Target, thiamine-phosphate synthase from Eubacteriales: MNLLKRDHDILYLIASLEAGEDRINEALKAGVDVIQLREKGISSAEYLKRARLIRRMASLYDVTFIINDRVDIAVLSDADGVHLGRSDLPVSEARKLMGEHRLIGATARTPKEAQKAQADGADYIGSGAWFSTRTKSDAVFLSRETYGKIRRSLVIPSLAVGGITAENCREPIAMGADGVAVSAGLLGESDIQNAVLLFRANMQQ

Starting nanobody: QVQLQESGGGLVQAGGSLRLSCAVSGIIPGLYRAYWYRQAPGKQRELVAIINVLGYTLYADSAKGRFTISRDNTKNTVYLQMDNLKPEDTAVYYCNAARGLTSYWGQGTQVTVSS

The predicted pose of the binder on its target:
Amino acid sequence: MNLLKRDHDILYLIASLEAGEDRINEALKAGVDVIQLREKGISSAEYLKRARLIRRMASLYDVTFIINDRVDIAVLSDADGVHLGRSDLPVSEARKLMGEHRLIGATARTPKEAQKAQADGADYIGSGAWFSTRTKSDAVFLSRETYGKIRRSLVIPSLAVGGITAENCREPIAMGADGVAVSAGLLGESDIQNAVLLFRANMQQ
Amino acid sequence: QVQLQESGGGLVQAGGSLRLSCAVSGIIPGLYRAYWYRQAPGKQRELVAIINVLGYTLYADSAKGRFTISRDNTKNTVYLQMDNLKPEDTAVYYCNAARGLTSYWGQGTQVTVSS
Repeated sequence: MNLLKRDHDILYLIASLEAGEDRINEALKAGVDVIQLREKGISSAEYLKRARLIRRMASLYDVTFIINDRVDIAVLSDADGVHLGRSDLPVSEARKLMGEHRLIGATARTPKEAQKAQADGADYIGSGAWFSTRTKSDAVFLSRETYGKIRRSLVIPSLAVGGITAENCREPIAMGADGVAVSAGLLGESDIQNAVLLFRANMQQ
Repeated sequence: QVQLQESGGGLVQAGGSLRLSCAVSGIIPGLYRAYWYRQAPGKQRELVAIINVLGYTLYADSAKGRFTISRDNTKNTVYLQMDNLKPEDTAVYYCNAARGLTSYWGQGTQVTVSS
């Protein structure tokens, strides 16, 4: 039956190097599909240094490497792409700097935002927050109804983000997400490789 | 166009062995992660094994010690060697190849383990 031909669900890791180089290496080795480097409160020089380290690690495992926010860091570190939040550069302006071949991901919390980002040339959309998280005390939750409208408006990949764990990741997948973007739900686990296995098992159910 | 074709399934008695093959075309050999999944009747699809681009492997608990994932880059083929098979291993086995934001599934091959 064609229902068994669903595309591989994307496991997208969001990380700071503060989580530890060895722990990030374990996740890359275990087969996450994408790593986004997300750093806050550091200098541009330090961000670039960390980006070049993650570039080398991601290349070793052929994992797609994305930089959060900073188009300049993405270009200078030879990242595969950039992810833009709602207050970052518009997708259309970032495309001028990234060129035609690098990926641009965008955050969208409404169907209108999702449609505009797609029309402007985004390669994927992240939407959240799905669940509560300790890392964002002012998170605005995304209703399942609104997510349904976002998903139906897209022909590019849609990633669920915000509070995703191995235990809850099936819900967004069942609602049509093409993958999940995770941080503490993976990097907060004591056994990183087992956590990747659990995400894989639970997303495919 | 990318295509994955599984083969090597069949009927085997408990305690026996099978080797599944997944012939891959349309992707450069070795530049993808590969997975084996299985789906038993009335059950959800479950992960069996992973092999990354450097040949590092991970196994689900149900497969550890009995199954071995491998690849031959000269033939662009991924394998699952299954030893000491049990009736619980009866399922359709699927391979999956993934790179970046895309992946591809094969059609599956039936494995039936009789008691």

The site spans target helices (K29, Y61, L197, R200), a strand (I10) and loops (H8, G31, D33, D62). The nanobody meets it with all three CDRs and part of its framework. Residues are numbered sequentially along each chain, not by an antibody scheme. All structures and binding effects here are inferred by computation, not observed.

## S103→N

S103→N, in CDR3, is expected neither to help nor to hurt. Serine rests against target H8; asparagine keeps that contact and hydrogen-bonds to the H8 backbone. Binder R45 also bonds to target Q204, while binder I50 leaves target L197. The starting sequence remains the working design.

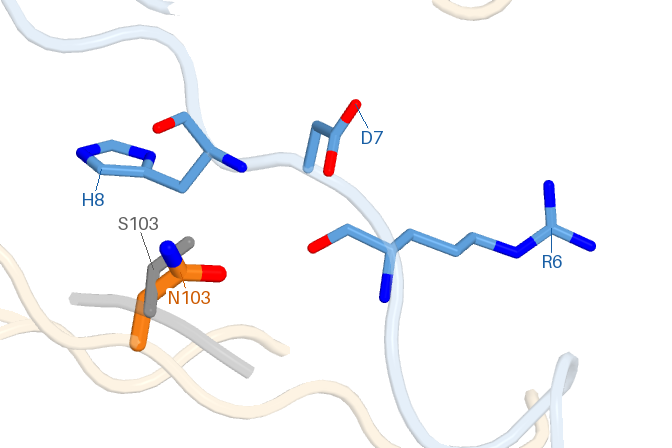
S103→N beside target D7 and H8, with the old side chain gray, the new one orange and target residues blue. Throughout, dashed lines are the polar contacts of just the one model drawn; the text follows the consensus of the predictions, so the two can differ.

## R33→S

With R33→S, in CDR1, the nanobody is far less likely to bind, by the model. The arginine lies against target G31 and forms a salt bridge with target D33, despite the nearby positive charge of target R200. Serine offers neither reach nor charge, and the variant cannot be placed reliably.

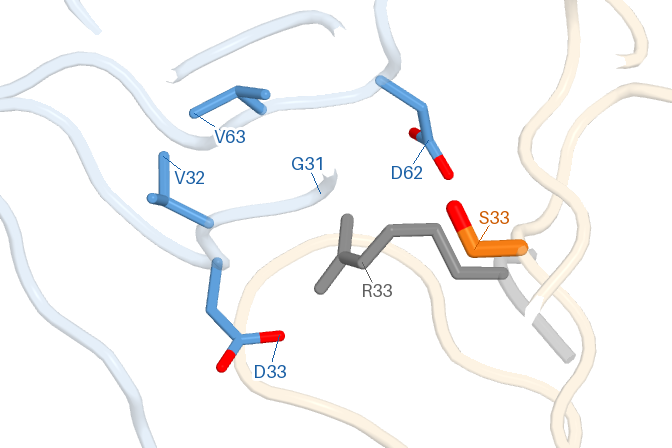
R33→S near target G31, D33 and D62.

## R33→N/N96→R/S103→N

R33→N/N96→R/S103→N is expected to hurt, and gives no dependable complex. It removes the salt bridge to target D33 and puts a long cation where CDR3 grazes target H8. S103→N was neutral alone, so suspicion falls on the other two replacements, which this variant cannot separate.

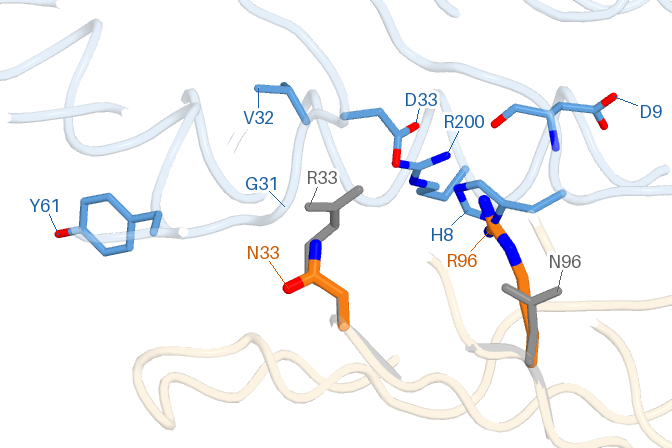
R33→N/N96→R near target H8 and D33, overlaid on the earlier pose.

## L31→E/Y35→V/Y59→E

The model rates L31→E/Y35→V/Y59→E far less likely to bind, and its placement is uncertain. Binder Y35, in CDR1, lies against target H8 and R200 and hydrogen-bonds to R200 and the G31 backbone; valine lacks both ring and hydroxyl. The glutamates add charge at marginal contacts with target D62 and L197. Any of the three could contribute.

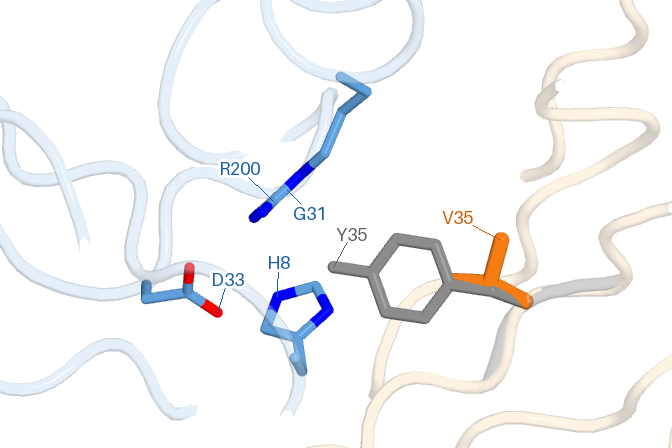
Y35→V near target H8, G31 and R200, overlaid on the earlier pose.

## R33→W

R33→W is expected to hurt greatly. Tryptophan is large but cannot form a salt bridge with target D33, and no clear binding mode emerges. Together with the serine result, this suggests that bulk is no substitute for arginine's charge and shape.

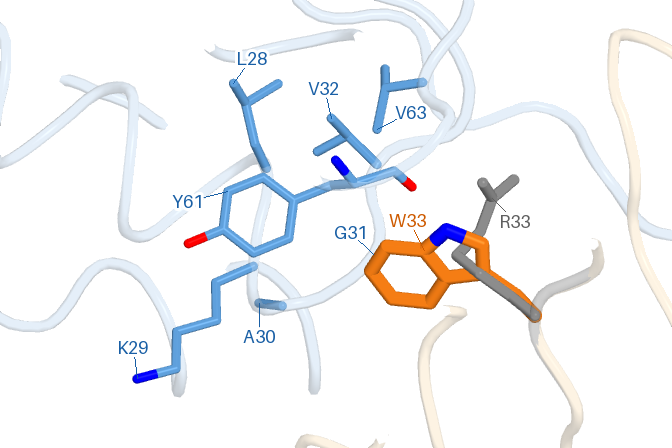
R33→W near target G31 and V32, overlaid on the earlier pose.

## R33→K/V53→T/R99→H

Binding is less likely with R33→K/V53→T/R99→H, by the model, and the pose is unresolved. Lysine keeps the charge but loses arginine's forked hydrogen-bonding group. Threonine adds polarity where CDR2 meets target Y61 and D62, and mostly neutral histidine replaces the CDR3 salt-bridge partner of D62. Whether lysine alone would serve stays open.

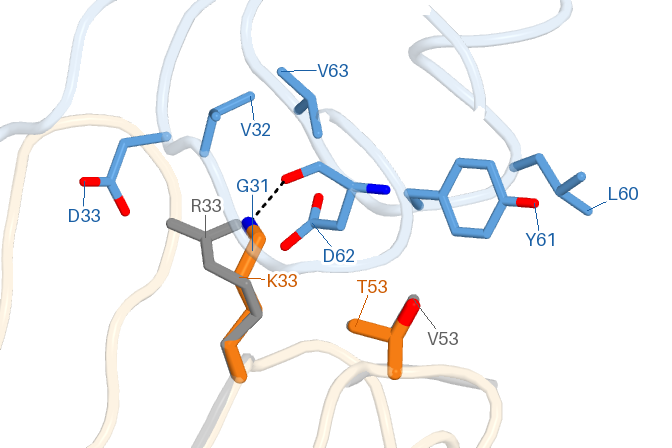
R33→K/V53→T near target D33, Y61 and D62.

## N96→E

N96→E, in CDR3, is expected to help. Asparagine only grazes target H8, whereas the longer glutamate lies against it and forms a hydrogen bond, a plausible source of the gain. Nearby, binder R33 trades contact with target G31 for a salt bridge to D62, and binder L101 shifts from target I10 to T64. This becomes the working design.

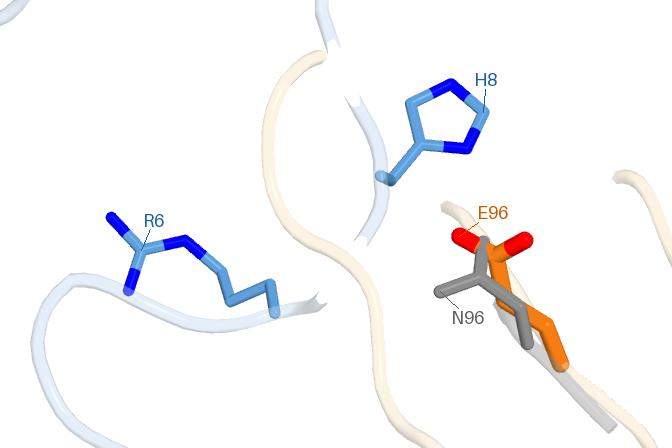
N96→E beside target R6 and H8.

## L54→V/Y56→F/L101→F

L54→V/Y56→F/L101→F makes binding far more likely, by the model. In CDR3, leucine touched only target T64, but phenylalanine settles among target I10, Y12, V34, L103, Y124 and P157, a largely hydrophobic patch suited to an aromatic ring. In CDR2, V54 keeps target Y61 while releasing L60, and F56 keeps target K29 and adds Q193. Binder R33 returns from target D62 to lie against G31 and D33.

Burial of F101 is an appealing explanation, though no variant isolates it. All three replacements join the working design.

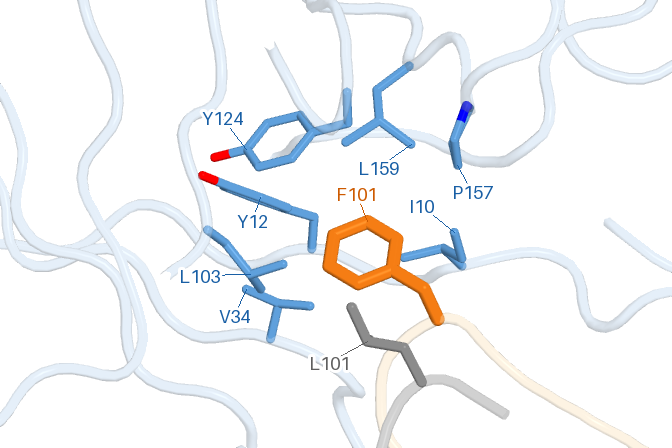
L101→F among target I10, Y12, V34, L103, Y124 and P157.

## V54→F

V54→F is expected to hurt severely. Valine sits against target Y61, as leucine did, while phenylalanine leaves the nanobody without a reliable position. This helical surface may accept a branched aliphatic group yet lack room for a rigid ring.

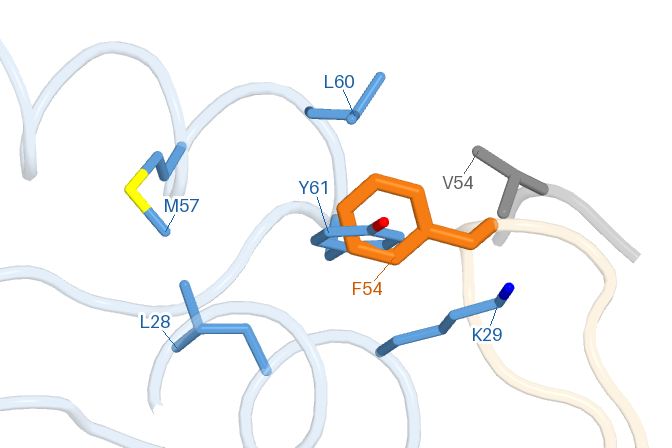
V54→F near target L60 and Y61, overlaid on the earlier pose.

## I28→D

By the model, I28→D leaves the nanobody far less likely to bind, with no settled pose. This CDR1 isoleucine has no stable target contact, so the interface does not explain the loss. It may support the loop's shape in a way that charged aspartate cannot.

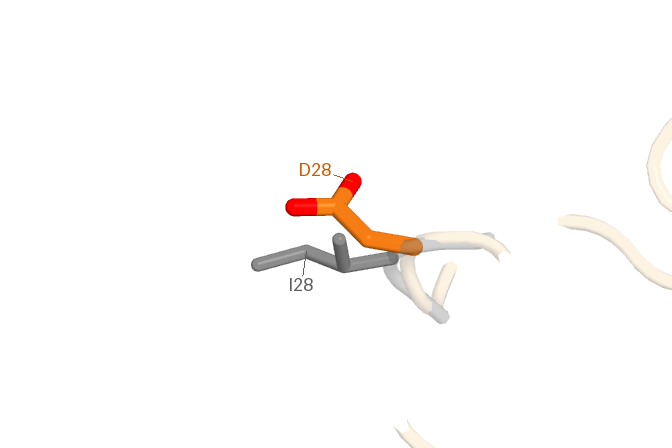
I28→D overlaid on the earlier pose, with no target residue close enough to draw.

## R99→W

R99→W is expected to hurt a great deal. The CDR3 arginine forms a salt bridge with target D62, whereas tryptophan finds no lasting partner. That acidic loop residue appears to favor a complementary charge over hydrophobic bulk.

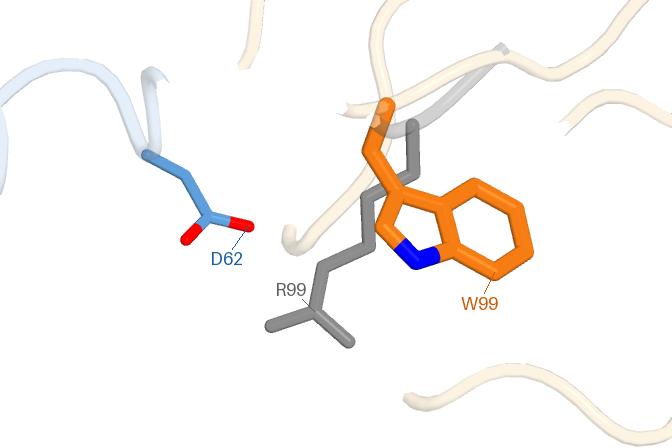
R99→W beside target D62.

## Y35→T

The Y35→T variant is less likely to bind, by the model. Tyrosine spans target H8 and R200, and the short threonine holds neither. Binder E96 and A98 also lose their packing on H8, while binder R33 moves from target D33 toward the like-charged R200. The ring thus seems to organize its neighbors as well.

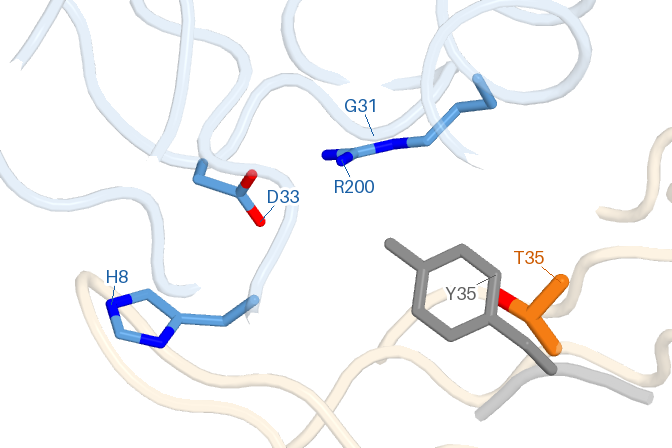
Y35→T near target H8, D33 and R200.

## N52→Q

N52→Q, in CDR2, is expected to hurt badly. Asparagine hydrogen-bonds to the backbone of target K29; with glutamine, the arrangement of the complex becomes uncertain. The amide is the same, so the extra methylene probably misplaces it against a backbone with little freedom to adjust.

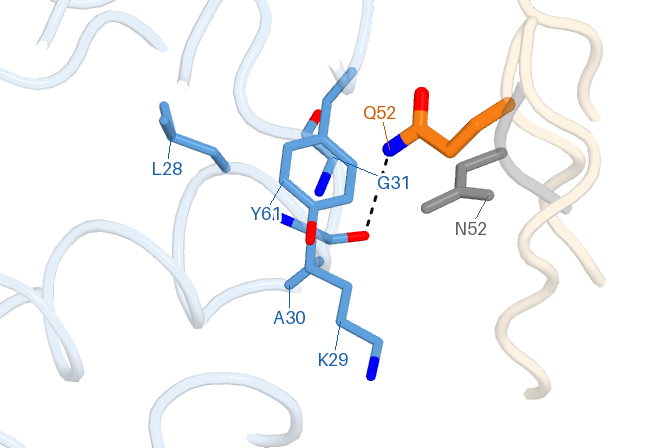
N52→Q near target K29, A30 and G31.

## I50→V

With I50→V, in CDR2, the model makes binding far less likely. Isoleucine brushes target A30, L197 and R200, and valine loses even those contacts. Binder R33 gains hydrogen bonds to the backbone of target G31 and V32 but approaches R200. Such light contacts hardly explain so large a loss; the missing methyl group may support neighboring side chains.

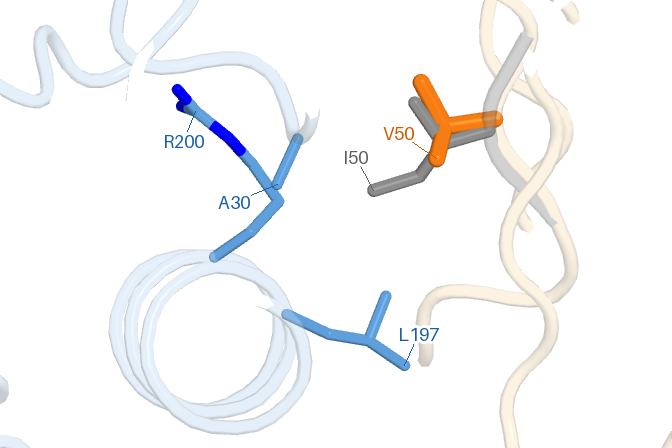
I50→V near target A30, L197 and R200.

## S103→G

S103→G is expected to help. Serine rests on target H8, while glycine only skims D7 and H8, and binder L58 loses target L197. The contacts do not account for the gain, though glycine may let CDR3 adopt a more comfortable backbone conformation. The replacement is kept.

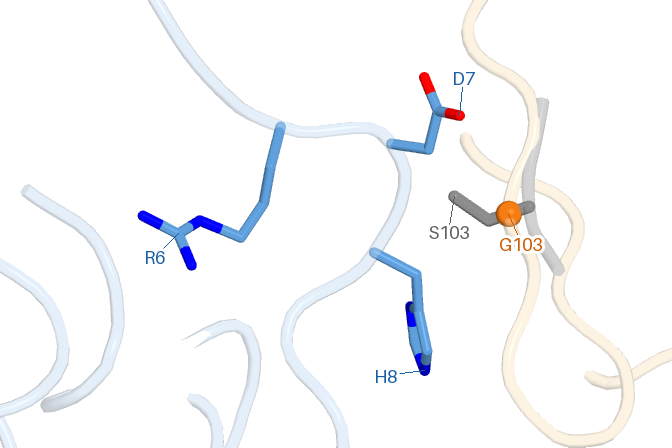
S103→G beside target D7 and H8.

## What the target favors

The best design carries L54→V/Y56→F/N96→E/L101→F/S103→G. By the model, it is far more likely to bind than the start, and its interface is confidently predicted.

Final nanobody: QVQLQESGGGLVQAGGSLRLSCAVSGIIPGLYRAYWYRQAPGKQRELVAIINVVGFTLYADSAKGRFTISRDNTKNTVYLQMDNLKPEDTAVYYCEAARGFTGYWGQGTQVTVSS

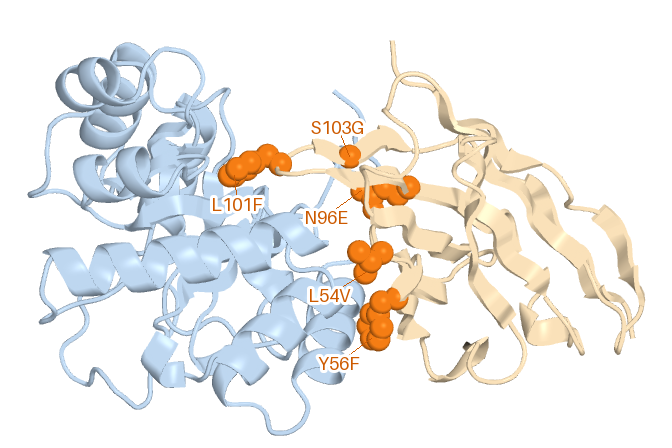
The final complex, with the target pale blue, the binder pale orange and the side chains changed from the start as orange spheres.

The predictions favor arginines at binder positions 33 and 99, paired with target D33 and D62. Around target H8, they favor tyrosine at binder 35, glutamate at 96 and glycine at 103. Binder N52 supplies an amide of the length that suits the target K29 backbone. Phenylalanine at binder 101 covers the target's hydrophobic patch around I10, V34 and Y124, while binder V54 and F56 meet target Y61 and K29, although these three are supported only as a set. Framework residues Y37, Q44, R45 and L47 extend the interface toward the target's C-terminal end.

The predictions argue against removing either arginine's charge, shrinking binder Y35, lengthening N52 or placing phenylalanine at 54. They also favor keeping binder I28 and I50, where little or no target contact does not make a residue free to change.